Changes to a minibinder against Urinicoccus YjjG

The target was the pyrimidine 5'-nucleotidase YjjG from Urinicoccus.

Target sequence: MIFFDLDDTLLDTQRINRSIFEQIHKQLKVSMPFEDFMALFRTHLRTRMIKHFDFSYNESIGINPMDYLMTQEAYEPQHMEAFKEDLWSKMKGLGLTCSKEDFYQVIMDLRNDFCHFIPGIPELLEKAADLDDLGIITNGISEIQHLKIDLLGLRNICKETFASGDFGYGKPDPRFFHYVLDQAGLDPQDCIMIGDNVQNDVLAPLAMDFKGAIYFNPQATRYGVTWARDPQELWEKISSFYH

Starting binder: MTLAEKKAKLRERVERLDAALQAAKAAGDEEALLRVKAGLIDIRDEANNFDPDDGLESLKEFFFGVDFSPYDTKELEGIIAAAKTLLDEAEEEL

All structures and binding changes were computed by a prediction model, not measured.

The first mutant combined E31->R and D51->Y. E31, in the binder's second helix, had formed salt bridges with target R48 and K90, while loop residue D51 lay against target Y223 and hydrogen-bonded to the G224 backbone. Predicted binding diminished sharply, leaving no reliable pose. Charge repulsion at position 31 was a plausible cause, though the tyrosine may have contributed.

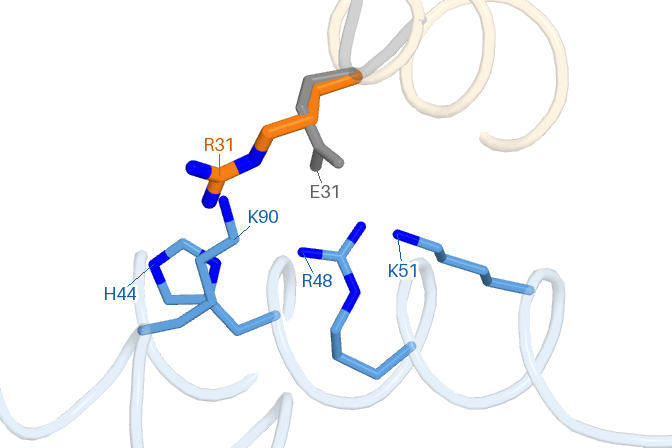
E31->R on the earlier pose near target R48 and K90, with the old side chain gray, the new orange and target residues blue. Dashes in these pictures mark polar contacts in a single prediction; the text follows the consensus of the predictions, so the two can differ.

L34->V altered a second-helix leucine nestled against target T47, I50 and K51. Following this change, modelled binding was greatly reduced, with no dependable placement. The shorter, beta-branched valine probably could not fill the same space.

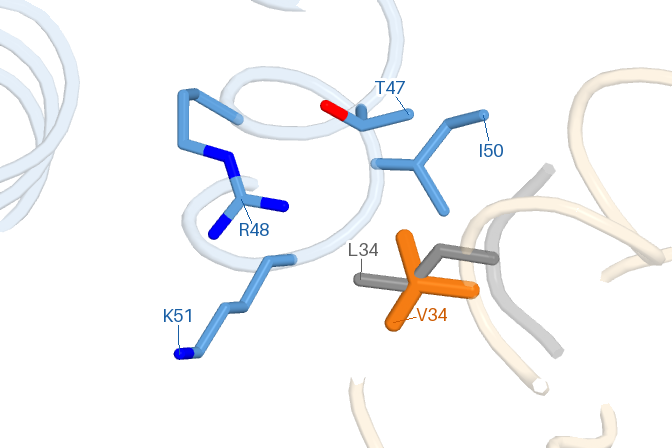
L34->V beside target T47, I50 and K51.

A38->H, one turn along, replaced an alanine resting on target R46. With histidine, the binder was predicted to bind far less tightly and found no convincing pose. There was probably too little room for a ring.

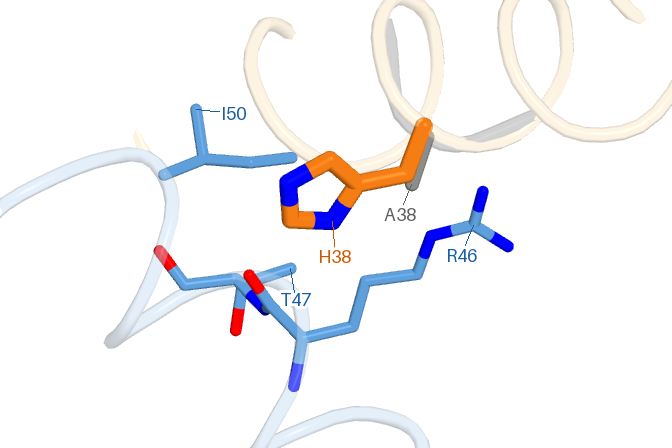
A38->H on the earlier pose, near target R46, T47 and I50.

Next came N49->Q with D51->E. N49 had touched target N197 and hydrogen-bonded with V198 and Y223, while D51 met target Y223 and G224. Predicted binding diminished. Q49 still touched target N197 and made a backbone hydrogen bond to Y215, and E51 stayed against target Y223. However, the original hydrogen bonds vanished and binder A38 left target R46, suggesting that the longer side chains shifted the helix.

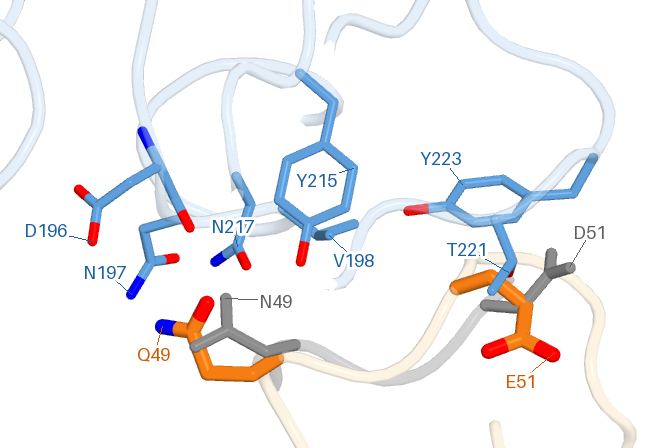
N49->Q and D51->E among target N197, V198, Y215 and Y223.

E12->Q and F64->S changed a first-helix residue with no steady partner and a third-helix ring lying on target P172 and Q199. Following these changes, computed binding was reduced. Neither new residue held a contact, and losing the aromatic packing was the likelier cause.

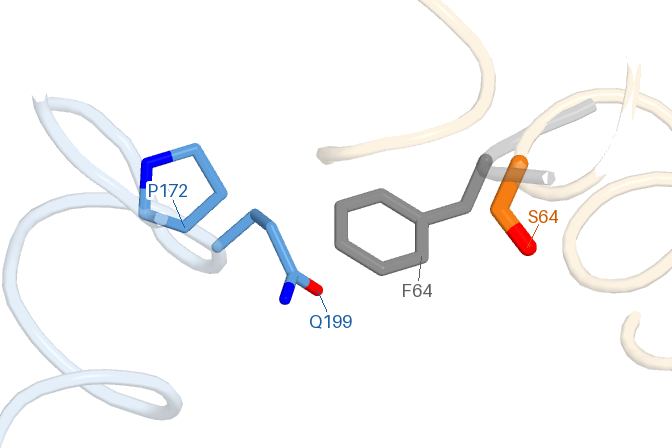
F64->S beside target P172 and Q199.

N48->T was paired with F50->H. N48 had leaned on target Q199, sharing a backbone hydrogen bond, while F50 grazed target V198 and Y223. With both changes, the binder was expected to bind less tightly. T48 only brushed target Q199 and H50 had no steady partner, so this end of the second helix may have loosened.

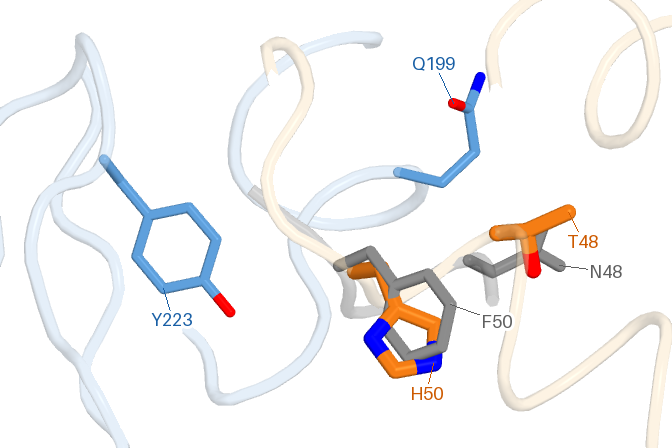
N48->T and F50->H near target Q199 and Y223.

I41->R and F68->L changed two residues that lay against target F55, with I41 also meeting target R46. Predicted binding fell steeply, and no trustworthy pose remained. Either a positive charge beside target R46 or the loss of an aromatic partner for F55 could have been responsible.

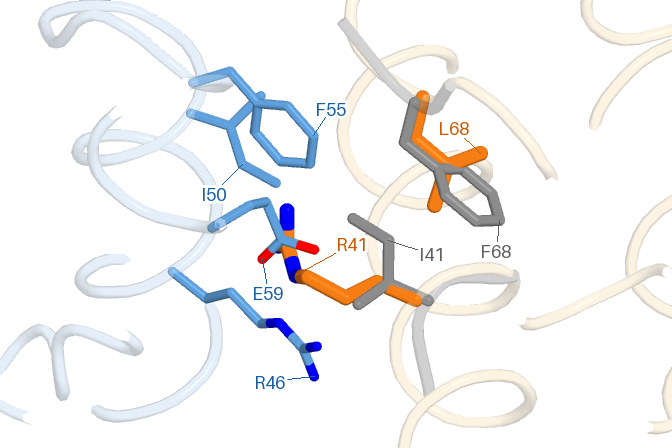
I41->R and F68->L on the earlier pose, near target R46 and F55.

L34->A returned to the leucine against target T47, I50 and K51. Following this truncation, modelled binding was much reduced and the placement uncertain. As with valine, the patch seemed to need leucine's reach; alanine favors helices, so poor helix formation was an unlikely explanation.

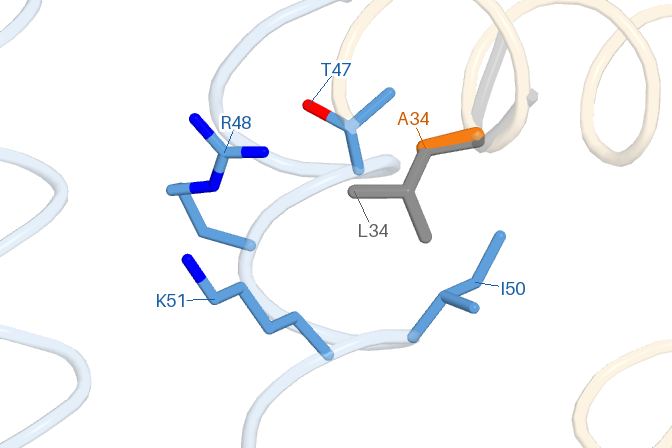
L34->A on the earlier pose, beside target T47, I50 and K51.

N49->S shortened the residue that met target N197, V198 and Y223. With serine, the binder was predicted to hold less tightly. S49 made no lasting contact. Taken with the glutamine mutant, this hinted that asparagine's length suited the site.

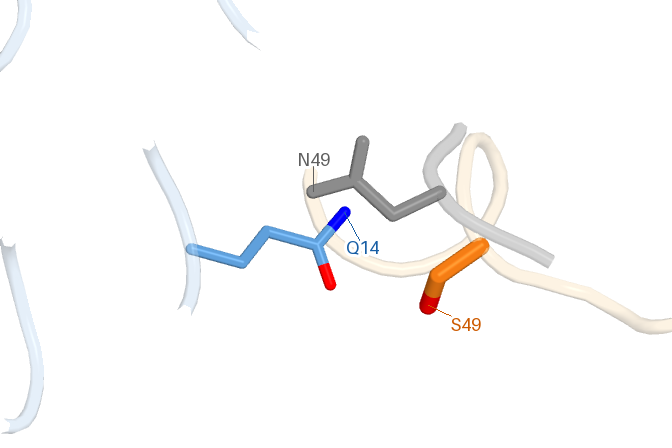
N49->S near target Q14, with the old binder laid onto the new pose.

E31->N neutralized the glutamate bridging target R48 and K90. Computed binding diminished greatly, without a credible pose. This single change suggested that the basic patch needed an acidic partner long enough to reach it.

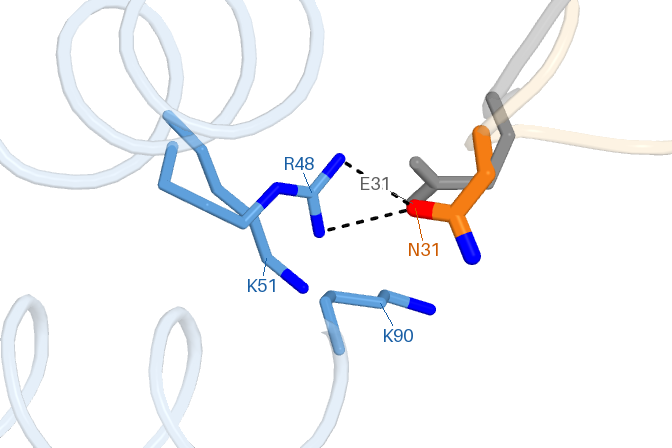
E31->N beside target R48, K51 and K90.

E57->K and K60->E reversed two third-helix charges, neither in steady contact with the target. Following the swap, predicted binding was enhanced, and this mutant replaced the starting design as the current lead. K57 remained free, and E60 only skimmed target V198 and R222. Elsewhere, binder N48 gained contact with target N197, while N49 and D51 gained hydrogen bonds to target N217 and T221, respectively. Altered electrostatics may have resettled this region, but neither change could be credited alone.

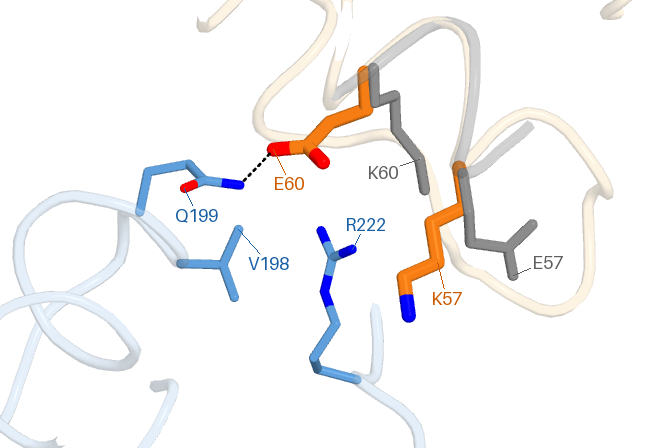
K60->E and E57->K near target V198, Q199 and R222, with the old binder laid onto the new pose.

On that background, A38->Q and N49->T replaced the alanine against target R46 and the asparagine now bonded to target N217. With these, the binder was expected to bind far less tightly and had no reliable placement. Crowding at position 38 would fit the histidine result, although threonine may also have cost a hydrogen bond.

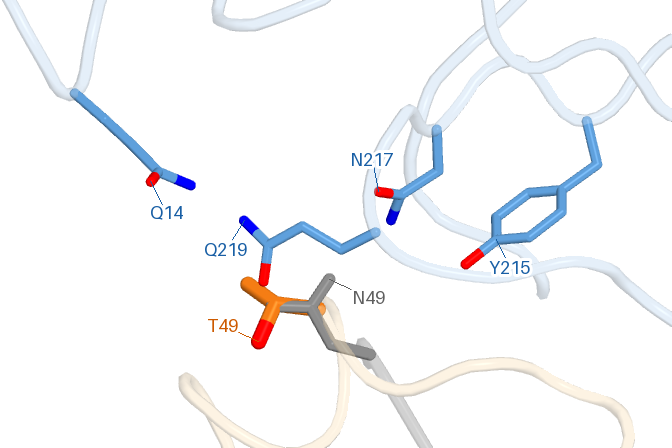
N49->T on the earlier pose, near target Y215, N217 and Q219.

D42->S and R44->K altered two second-helix salt bridges, to target R46 and E59 respectively. Modelled binding diminished severely, leaving the pose unresolved. Lysine kept its position's charge, so losing the aspartate seemed the likelier cause, but neither change was tested separately.

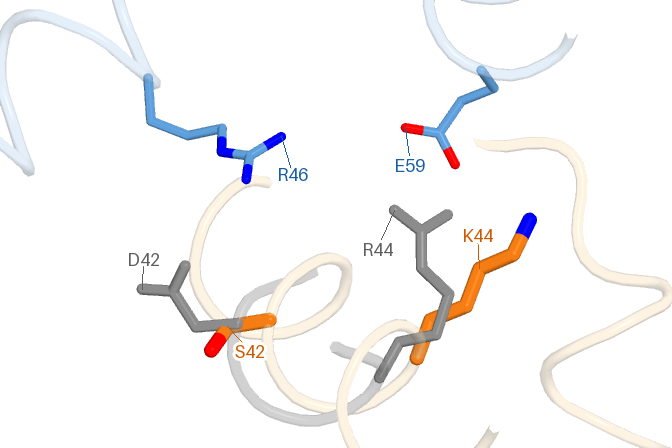
D42->S and R44->K beside target R46 and E59.

K37->L replaced a second-helix lysine lying across target I50 and F55. Following this change, predicted binding was enhanced, and the mutant became the current lead. L37 kept both contacts and binder Y71 joined in against target F55, although D51 lost its bond to target T221. Leucine probably covered this hydrophobic patch without the cost of partly burying a charge.

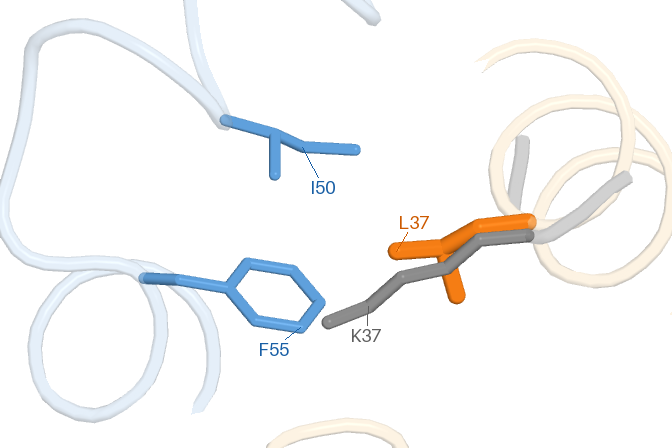
K37->L against target I50 and F55.

I41->L and P52->H changed the isoleucine against target R46 and F55 and a loop proline that by then rested on target R222. With the pair, the binder was predicted to bind more tightly, and both were carried into the current lead. L41 kept the same partners, while H52 merely grazed target V198, T221 and Y223. Binder N48 and E60 gained hydrogen bonds to target D196 and Q199, respectively, and F64 reached target N200. Either change might have subtly reseated the binder.

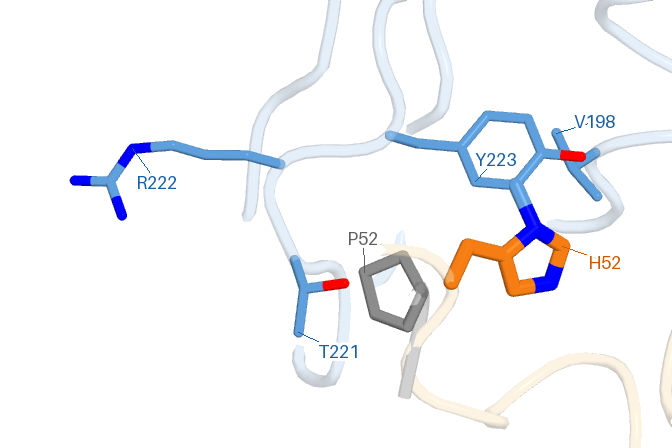
P52->H near target V198, T221, R222 and Y223.

E61->V replaced a third-helix glutamate in glancing contact with target Q199. Predicted binding was roughly preserved, and the current lead stayed. V61 touched that residue just as lightly, and binder E60 lost its hydrogen bond to it, suggesting that this bond mattered little.

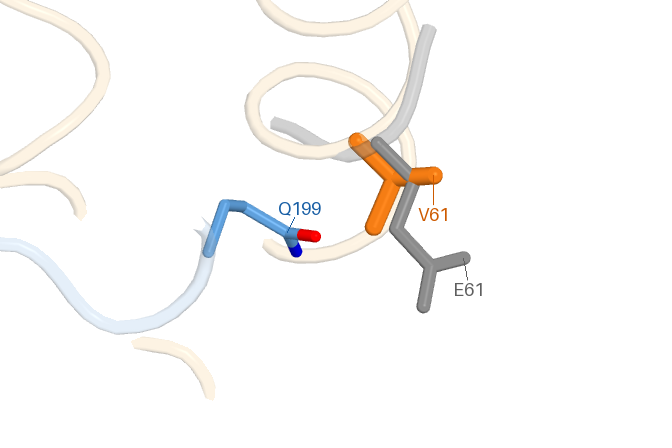
E61->V beside target Q199.

E31->R was then combined with F68->L. E31 now bridged target R48 and K51, and F68 still lay on target F55. Following these changes, computed binding was drastically reduced, with no dependable pose. Losing the acid could have sufficed, judging from E31->N, so the cost of F68->L alone remained unknown.

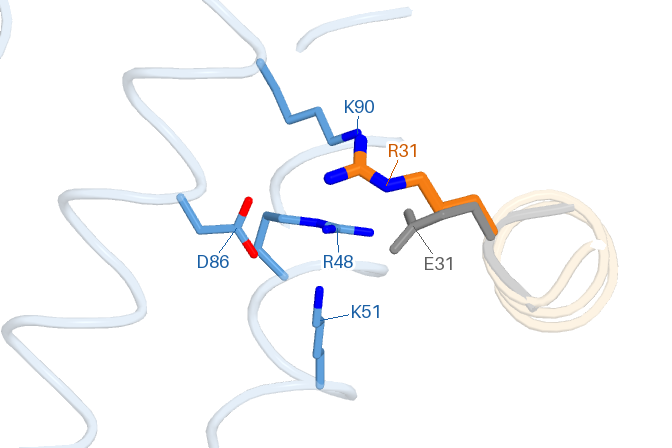
E31->R on the earlier pose, near target R48, K51 and K90.

D53->Y replaced a loop aspartate that had no steady target contact. With tyrosine, the binder was predicted to bind about as tightly, and the change was not kept. Y53 settled against target T221, R222 and Y223, and binder N49 gained a hydrogen bond to target Q219. The contacts did not explain the lack of benefit.

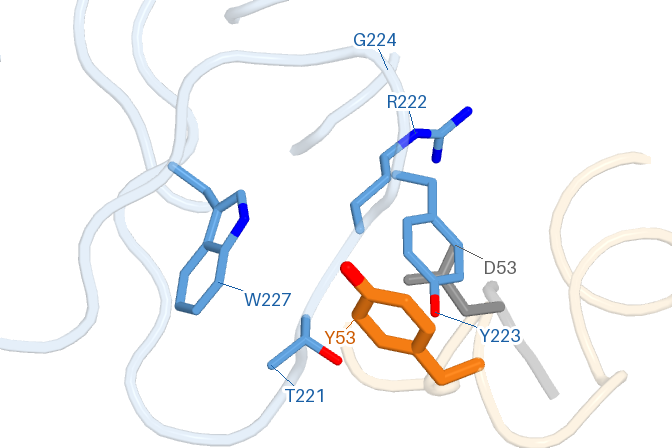
D53->Y beside target T221, R222 and Y223.

The best design carried K37->L, I41->L, P52->H, E57->K and K60->E. Its interface was confidently modelled, and its predicted binding was far better than at the start.

Final binder: MTLAEKKAKLRERVERLDAALQAAKAAGDEEALLRVLAGLLDIRDEANNFDHDDGLKSLEEFFFGVDFSPYDTKELEGIIAAAKTLLDEAEEEL

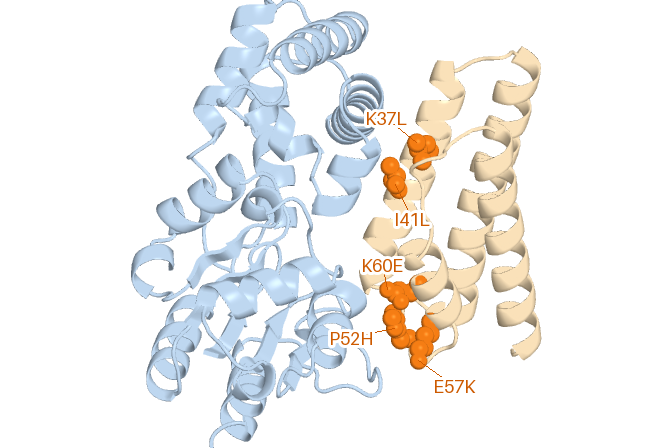
The final complex, with the target pale blue, the binder pale orange and side chains that differ from the start as orange spheres.

Overall, the predictions favored a second helix matched to the target's charges: E31 facing target R48 and K51, D42 and D45 around target R46, and R44 opposite target E59. Alongside these, they favored leucines at binder positions 34, 37 and 41 over the target's I50 and F55 patch, flanked by the binder's aromatic F68 and Y71, with a small alanine at 38. Further along, they favored asparagines at 48 and 49, hydrogen-bonding to target D196 and N217, and phenylalanine at 64 against target P172, Q199 and N200. Several of these preferences rested on paired changes, and those for D45 and Y71 on contacts alone.

The clearest things to avoid, by these predictions, were removing the binder's acid at 31, shortening L34 or N49, and enlarging A38. Mutants that put arginine at 41, disturbed D42 and R44 together, or removed the ring at 64 also fared worse, while the changes tried at 53 and 61 made little predicted difference.